# Side-chain swaps in an antibody against peptidyl-prolyl cis-trans isomerase C

The starting design was an antibody Fv modelled against peptidyl-prolyl cis-trans isomerase C. Nothing was measured experimentally; all structures and binding effects were computational predictions.

Target: MSTIAASHILVEQKFEAEDLLKKLGEGESFADLAKKFSKCPSGQNGGQLGEFGKGQMVLPFEQAAFGLDVDQVSEPVQTQFGYHLILRTK

Starting design: VH: QVQLVQSGAEVKKPGASVKVSCKASGYTFTDDYIHWVRQAPGQGLEWMGYIFPGNGNTNYHQNFKDRVTMTRDTSISTAYMELSRLRSDDTAVYYCARSKLDSDEGGKLDPWGQGTTVTVSS VL: DIVMSQSPSSLSASVGDRVTITCKSSQSLYTLLEEKESLAWYQQKPGKSPKLLIYWASKLHSGVPDRFSGSGSGTDFTLTISSLQPEDFATYYCQQFLGYWTFGQGTKLEIK

Co-folded model of the target and the binder:
């Protein structure tokens, strides 16, 4: 059983996630953007989720997160909760 | 005010296909998910999958993915579920149900359609 | 699939009784994304569509009488009806929305 670690930002609309990707590409901090914009409780902690294995996240999120390389940020990922940007940290 | 209204009962032979419609009203059809759930006579509820009408993306339960197709027509706010290669154990009431794309509400099936009875018999 | 097992499969009770229905999942339903339990309860009367009662394990849906309550965490969940009314005789389903969406097999509540 393998685990990964990730941070994420949840926003309501796809275009908001796309705008944040653009800001990340311009050098803004993932943690700072999570604090400002994320709708999830983890946003207050820079979007950090800690370590997790399979079966602990909703399926679209899990599939995207386990497909990332370390330090890679995902494209916008739609779940029933909105649109996520996912940064794999381990 | 939010309503899902389904097409009428169907009687089919084994090997045929059925296409059930679900017309939505009272909300923006492209903003939320439509799920399909069936219930065989005297049995429990079985989730088949969902579609997101805004982009057409689907998620099918593994048991149905080779036989089910979920589509929508956004011009008439209508979702469709087509099940092919019918067998007698596909006899059931088929429901559509909405779930909001929402950080708080994204686990709810509300409302449900009235159900469509599909009978598969030789 | 996450398997949802309900207990009992059926029970008989009288108007005014307190009733508890149990739901067990084959794995934890806690999601780190929302820090909540991905579990809902539905009521279904014969010939009718299911009606949502409770979501996030314990949150009462709008318009549902407060004699209904939900509790539990991880793999073990309960639906409680504190004082049965005549309109509460129905079949009750738990449902998880963490993986593929799956339902328990149902609990039929009958008048004694």
């Amino acid at each position: 059983m393998s685990t990964i670690a990730a941070s994420h930002i949840l926003v309501e609309q796809k275009f908001e996630a796309e705008d944040l990707l653009k800001k990340l590409g311009e050098g803004e901090s993932f943690a700072d953007l999570a604090k400002k914009f994320s709708k999830c409780p983890s946003g207050q902690n820079g979007g950090q989720l800690g370590e997790f294995g399979k079966g602990q996240m909703v399926l679209p999120f899990e599939q995207a997160a386990f497909g990332l390389d370390v330090d890679q940020v995902s494209e916008p990922v739609q779940t029933q909760f909105g649109y996520h940007l996912i940064l794999r940290t381990k | 005010q939010v309503q899902l209204v389904q097409s009428g009962a169907e009687v089919k032979k084994p090997g045929a296909s059925v296409k059930v419609s679900c017309k939505a009203s009272g909300y923006t059809f492209t903003d939320d998910y439509i799920h399909w759930v069936r219930q065989a006579p005297g049995q429990g509820l079985e989730w088949m999958g969902y579609i997101f009408p805004g982009n057409g993306n689907t998620n099918y339960h593994q048991n149905f993915k080779d036989r089910v197709t979920m589509t929508r027509d956004t011009s008439i706010s209508t979702a469709y579920m087509e099940l092919s290669r019918l067998r007698s154990d596909d006899t059931a009431v088929y429901y559509c149900a909405r779930s909001k794309l929402d950080s708080d509400e994204g686990g709810k099936l509300d409302p449900w359609g009235q159900g469509t009875t599909v009978t598969v018999s030789s | 699939d996450i398997v949802m097992s309900q207990s009992p499969s059926s029970l008989s009770a009288s108007v005014g009784d307190r009733v508890t229905i149990t739901c067990k999942s084959s794995q934890s339903l806690y999601t780190l994304l929302e820090e909540k339990e991905s579990l809902a309860w539905y009521q279904q009367k014969p010939g009718k569509s299911p009606k949502l009662l409770i979501y996030w394990a314990s949150k009462l849906h709008s318009g549902v009488p407060d004699r209904f309550s939900g509790s539990g965490s991880g793999t073990d969940f309960t639906l409680t009806i504190s004082s049965l009314q005549p309109e509460d005789f129905a079949t009750y389903y738990c449902q998880q929305f963490l993986g593929y969406w799956t339902f328990g097999q149902g609990t039929k509540l009958e008048i004694k």

Numbering ran sequentially along each chain. Antibody residues are labelled heavy or light, and the rest belong to the target.

The heavy chain sat against the target stretch from Gln78 to Tyr83. Heavy Tyr33, Phe52 and Asn55 gathered around target Gln78, while CDR-H3 made backbone hydrogen bonds with target Gln80 and Phe81. Light Leu33 rested in a largely hydrophobic patch formed by target His8, Leu49, Met57, Phe61 and His84, and other light residues reached target Pro41, Leu59 and Phe81.

Each candidate was built on the best design so far, called the baseline, and compared with it.

## 1. Heavy Leu101Arg + heavy Ser103Pro + light Glu34Arg

Heavy Leu101 lay against target Gln80, Gly82 and Tyr83, while heavy Ser103 and light Glu34 met target Phe81. With these swaps, the binder appeared in the model to bind about as tightly, so the baseline stayed.

Heavy Arg101 hydrogen-bonded to target Gln13 and Tyr83, and light Arg34 to the target Lys39 backbone. Proline, which has no amide hydrogen, lost the backbone bond to target Phe81. Gains and losses may have cancelled.

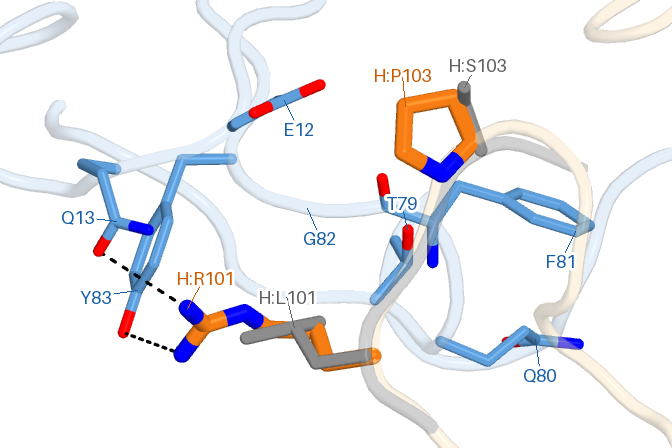
Heavy Leu101Arg + heavy Ser103Pro near target Gln13, Phe81 and Tyr83, with old side chains gray, new ones orange and target residues blue. Here and below, any dashes link polar atoms that lie close in one sampled model; a bond that most other predictions lack is treated as absent in the text.

## 2. Heavy Lys100Leu + light Leu98Arg

Heavy Lys100 grazed target Gln80, and light Leu98 leaned on target Met57. After the swaps, the binder was predicted to hold on far more loosely than the baseline.

No reliable pose emerged, so contacts could not explain the drop.

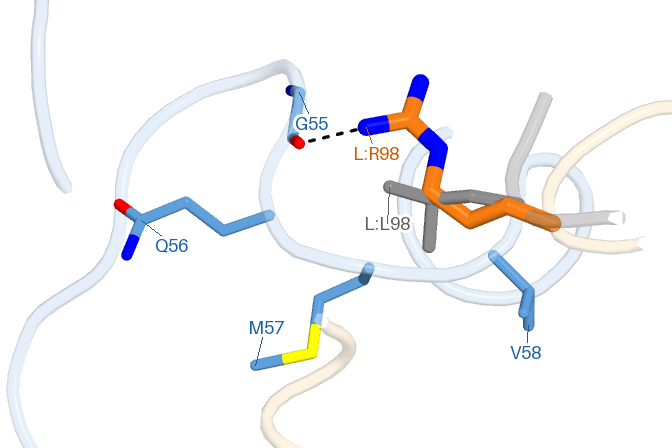
Light Leu98Arg beside target Gly55 through Val58.

## 3. Light Glu34Leu

The glutamate lay against target Phe81. Given this swap, the complex was expected to be more stable, and the candidate became the baseline.

Leucine kept that contact and added target Cys40, while heavy Leu101 picked up target Gln78. A nonpolar side chain probably suited the cysteine and aromatic ring better than a carboxylate did.

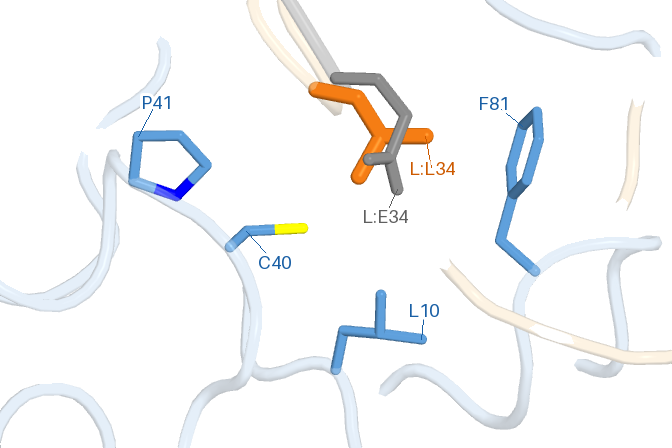
Light Glu34Leu among target Leu10, Cys40, Pro41 and Phe81.

## 4. Heavy Asp102Ser

The aspartate shared a backbone hydrogen bond with target Gln80. Against the target, this variant's predicted performance was on par with the baseline, and it was not kept.

Serine made the same bond, which plausibly depended little on the side chain.

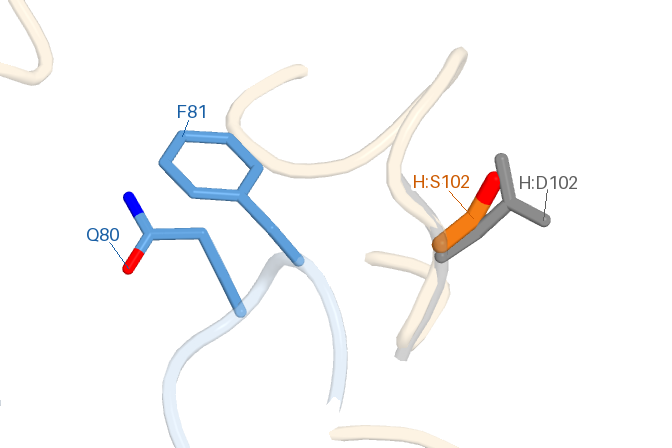
Heavy Asp102Ser beside target Gln80 and Phe81.

## 5. Heavy Phe52Tyr + light Glu35Gly + light Leu98Ser

Heavy Phe52 touched target Gln78, light Glu35 target Pro41, and light Leu98 target Gln56 and Met57. Our model estimated that the swaps diminished binding.

Tyrosine preserved its contact, but glycine had no lasting partner, serine only brushed the target, and light Leu34 lost target Cys40. Reduced light-chain packing was a likely cause, though no swap was isolated.

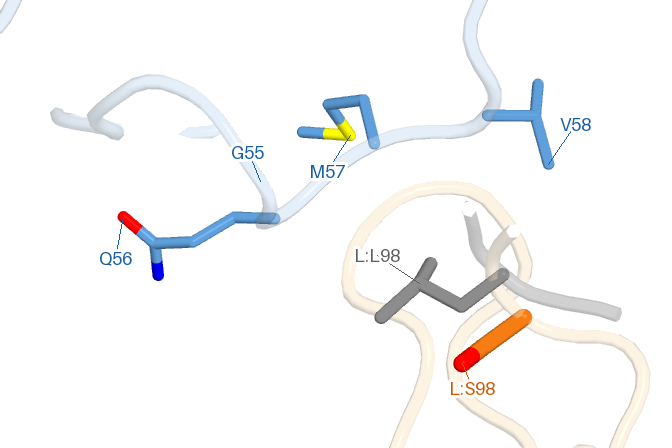
Light Leu98Ser near target Gln56, Met57 and Val58.

## 6. Heavy Asn55Ser + light Glu35Gly + light Leu98Val

Heavy Asn55 hydrogen-bonded to target Gln78, and the light residues covered target Pro41, Gln56 and Met57. With these swaps, the modelled binder appeared to bind less tightly.

Serine and glycine made no persistent contact, and valine only skimmed the surface. All three were probably too short to replace what was removed.

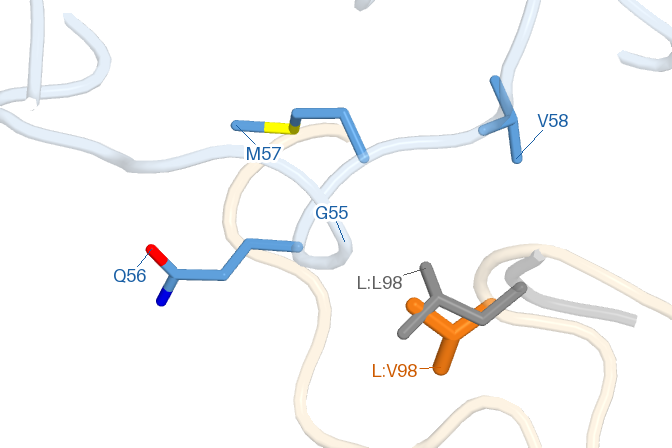
Light Leu98Val near target Gly55 through Val58.

## 7. Heavy Tyr33Met + light Leu33Ile + light Glu35Lys

Heavy Tyr33 hydrogen-bonded to target Gln78 and Thr79, light Leu33 occupied the hydrophobic patch, and light Glu35 met target Pro41. After the swaps, the computed hold on the target was far looser than the baseline's.

Methionine lost the hydrogen bonds, isoleucine lost target His8, and lysine left target Pro41. Heavy Asp102 also came near the like-charged target Glu12. Any of these could have contributed.

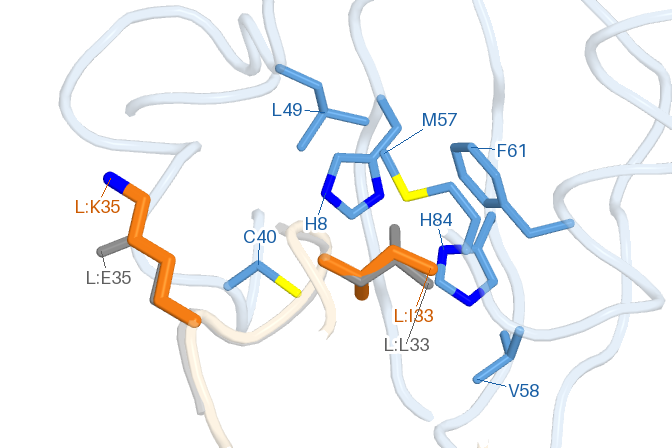
Light Leu33Ile + light Glu35Lys with target His8, Cys40, Met57 and Phe61.

## 8. Light Trp56Ile

The tryptophan rested against target Phe81. Given this swap, the complex was expected to be less stable.

Isoleucine found no steady partner, suggesting that the broad indole ring supplied the reach needed here.

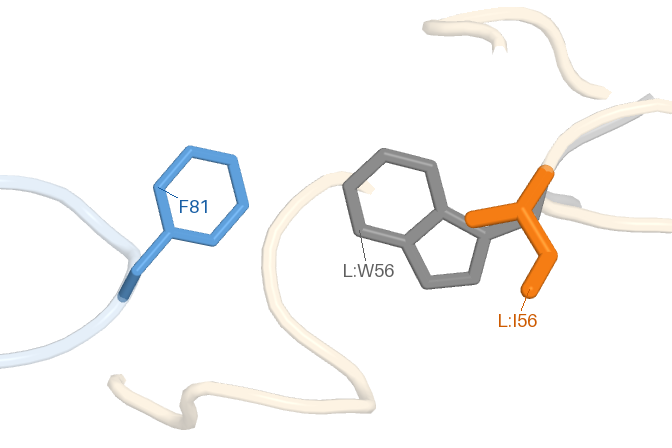
Light Trp56Ile beside target Phe81.

## 9. Heavy Phe52Ser

The ring lay against target Gln78. In the prediction, this variant performed far worse than the baseline.

Serine hydrogen-bonded to target Gln78, but heavy Tyr33 lost its own bond there, and heavy Leu101 lost target Gly82 and Tyr83. The ring probably helped position its neighbours, a role the new bond could not fill.

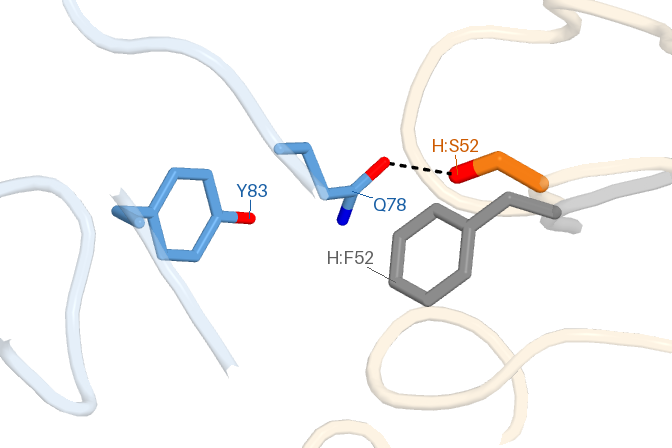
Heavy Phe52Ser with target Gln78 and Tyr83.

## 10. Heavy Phe52Leu + heavy Asn59Asp

Heavy Phe52 covered target Gln78, and heavy Asn59 grazed target Leu59. Our model estimated that the pair greatly diminished binding.

Leucine scarcely reached target Gln78, aspartate made no lasting contact, and heavy Asp102 approached target Glu12. Hydrophobicity alone may not have replaced a flat ring, although the added charge could also have mattered.

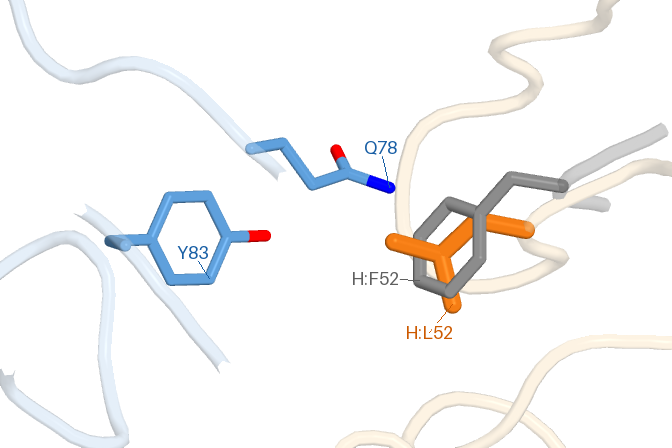
Heavy Phe52Leu with target Gln78 and Tyr83.

## 11. Heavy Leu101Phe + light Thr31Asp + light Leu34Met

Heavy Leu101 touched target Gln78, Gly82 and Tyr83. Light Thr31 brushed target Gln56 and Met57, and light Leu34 met target Cys40 and Phe81. With these swaps, the modelled binder appeared to bind more tightly, and all three entered the baseline.

Phenylalanine spanned target Gln78 through Tyr83, methionine kept leucine's partners, and aspartate remained peripheral. Light Leu32 gained target Leu49 and Phe52 and a backbone bond to target Gln56. These gains perhaps outweighed light Leu33 losing target His84 and light Phe97 losing its bond to target Gln80, but no single swap could be credited.

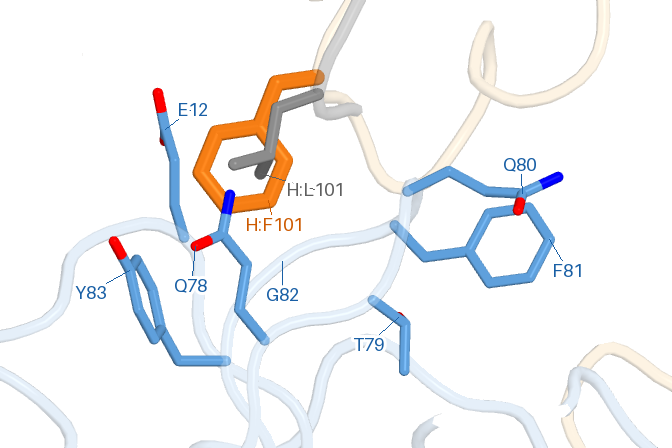
Heavy Leu101Phe along target Gln78 through Tyr83.

## 12. Heavy Asn57Asp + heavy Phe101Gln + light Leu32Pro

Heavy Asn57 grazed target Gln78, and heavy Phe101 covered target Gln78 through Tyr83. Light Leu32 touched target Leu49, Phe52, Gln56 and Met57. After the swaps, the binder was predicted to hold on about as tightly as the baseline, which stayed.

Aspartate remained marginal, glutamine hydrogen-bonded to target Gln78, and proline kept only target Met57. Light Phe97 and Trp101 engaged target Gln80, possibly helping to offset the lost packing.

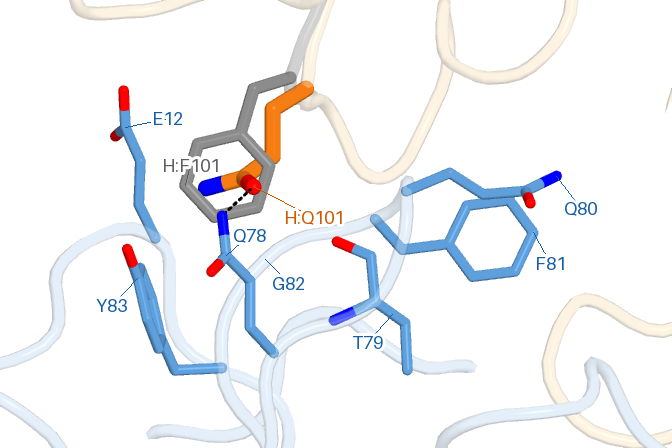
Heavy Phe101Gln along target Gln78 through Tyr83.

## 13. Heavy Phe52Leu + light Leu32Asn

Heavy Phe52 rested on target Gln78, and light Leu32 on target Leu49, Phe52, Gln56 and Met57. Given both swaps, the complex was expected to be far less stable.

Asparagine kept the backbone bond but lost target Leu49 and Phe52, and heavy Leu52 again made only glancing contact. Since candidate 12 had tolerated similar light-chain losses, the missing ring was the likelier cause.

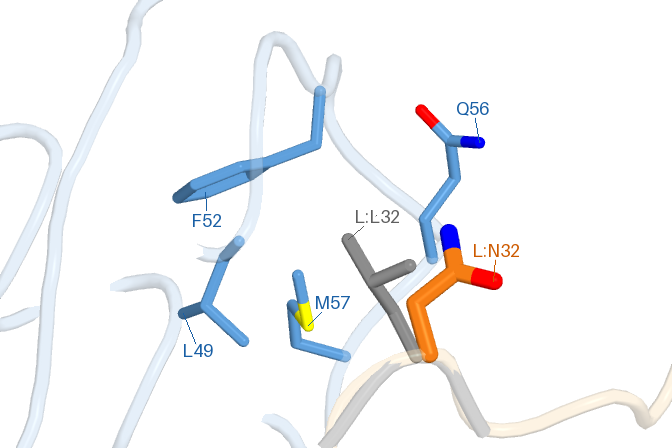
Light Leu32Asn among target Leu49, Phe52, Gln56 and Met57.

## 14. Heavy Phe101Leu + heavy Ser103Lys

Heavy Phe101 spanned target Gln78 through Tyr83, and heavy Ser103 shared a backbone bond with target Phe81. This variant was predicted to perform better than the baseline and replaced it.

The restored leucine covered less of the target, while lysine kept the backbone bond and reached target Leu10 and Lys39. Its long aliphatic stem may have supplied useful packing, though neither swap was tested alone.

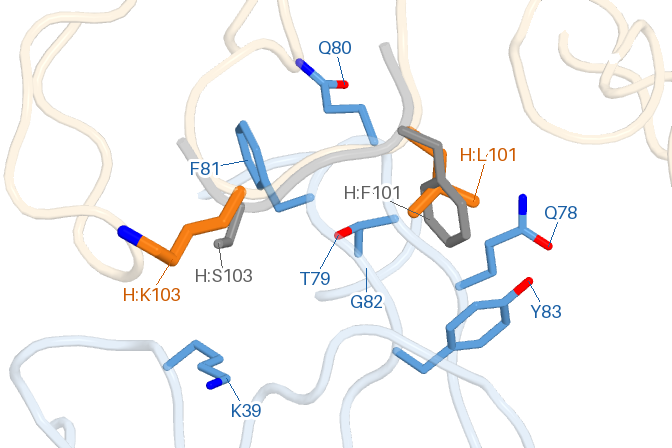
Heavy Phe101Leu + heavy Ser103Lys near target Lys39 and Gln78 through Tyr83.

## 15. Heavy Lys100Gln + heavy Lys103Trp + light Asp31Thr

Heavy Lys103 lay against target Leu10 and Lys39, whereas heavy Lys100 and light Asp31 only skimmed the target. Our model estimated that the swaps sharply diminished binding.

Tryptophan lost target Leu10, and light Leu32 lost the contacts gained in candidate 11. Those had arrived with light Asp31 and now left with it, hinting that the aspartate shaped the loop, although its effect was never isolated.

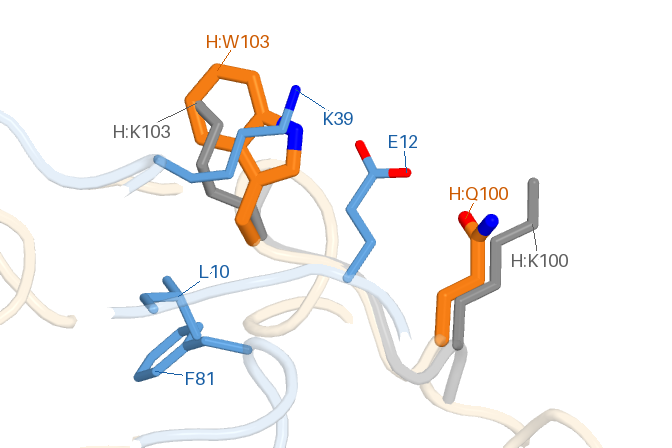
Heavy Lys103Trp + heavy Lys100Gln with target Leu10, Glu12, Lys39 and Phe81.

## 16. Light Leu33Gln + light Tyr100Ile

Light Leu33 touched target His8, Leu49, Met57 and Phe61, and light Tyr100 covered target Leu59. With this pair, the modelled binder appeared to bind far less tightly.

Glutamine kept the same neighbours, isoleucine hardly reached target Leu59, and light Leu32 lost some packing. Burying a polar amide, removing the ring, or both could have been responsible.

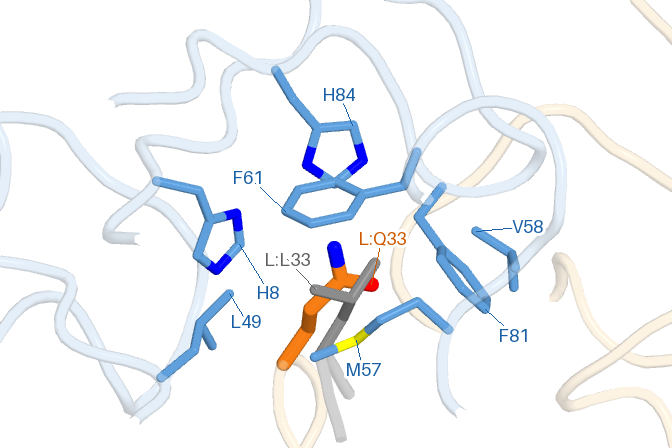
Light Leu33Gln among target His8, Leu49, Met57 and Phe61.

## 17. Heavy Tyr33Phe

The tyrosine hydrogen-bonded to target Gln78 and the Thr79 backbone, and leaned on target Gln80. After the swap, the binder was predicted to hold on about as tightly as the baseline, which was retained.

Phenylalanine lay against target Gln78 and Gln80, and heavy Asn57 gained a bond to target Gln78. Ring packing and this substitute bond may have made the hydroxyl dispensable.

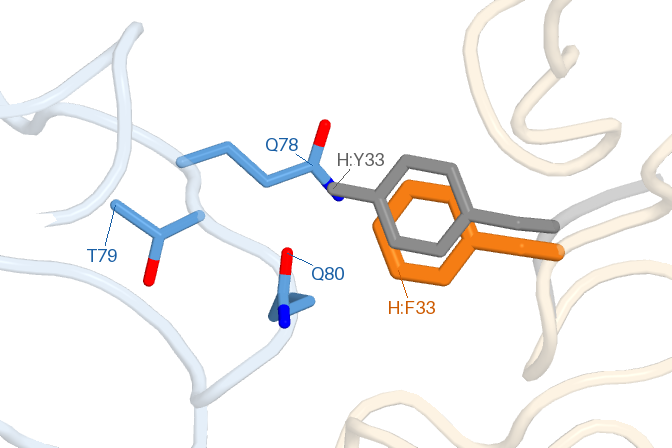
Heavy Tyr33Phe beside target Gln78, Thr79 and Gln80.

## The resulting design

Candidate 14 was the overall best, with a confidently modelled interface and far better predicted binding than the start. Its net changes were heavy Ser103Lys + light Thr31Asp + light Glu34Met.

Final design: VH: QVQLVQSGAEVKKPGASVKVSCKASGYTFTDDYIHWVRQAPGQGLEWMGYIFPGNGNTNYHQNFKDRVTMTRDTSISTAYMELSRLRSDDTAVYYCARSKLDKDEGGKLDPWGQGTTVTVSS VL: DIVMSQSPSSLSASVGDRVTITCKSSQSLYDLLMEKESLAWYQQKPGKSPKLLIYWASKLHSGVPDRFSGSGSGTDFTLTISSLQPEDFATYYCQQFLGYWTFGQGTKLEIK

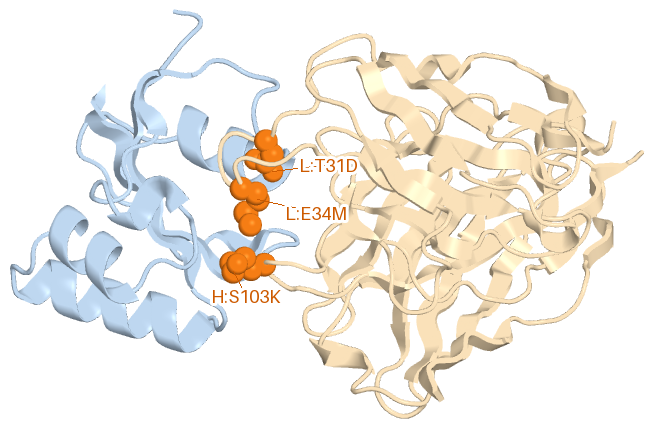
The whole final complex, with the target pale blue, the binder pale orange and side chains that differ from the start as orange spheres.

## What the predictions favored

Around target Gln78 through Tyr83, the predictions favored phenylalanine at heavy 52, an aromatic ring at heavy 33 and tryptophan at light 56. The best design also kept the heavy Asn55 hydrogen bond and backbone bonds from heavy 102 and 103, with lysine at heavy 103 reaching target Leu10. Heavy 101 appeared permissive, and heavy 102 accepted serine.

On the light side, they favored a nonpolar side chain at light 34 against target Cys40 and Phe81, the only improvement isolated to one swap. Combined swaps pointed less firmly to leucine at light 33 and 98 around target Met57, aspartate at light 31, glutamate at light 35 and tyrosine at light 100.

The predictions argued against removing aromatic rings at heavy 52 or light 56 and, more tentatively, against shortening contact residues at the rim or placing a polar group in the hydrophobic patch. An added hydrogen bond was no reliable substitute for close packing.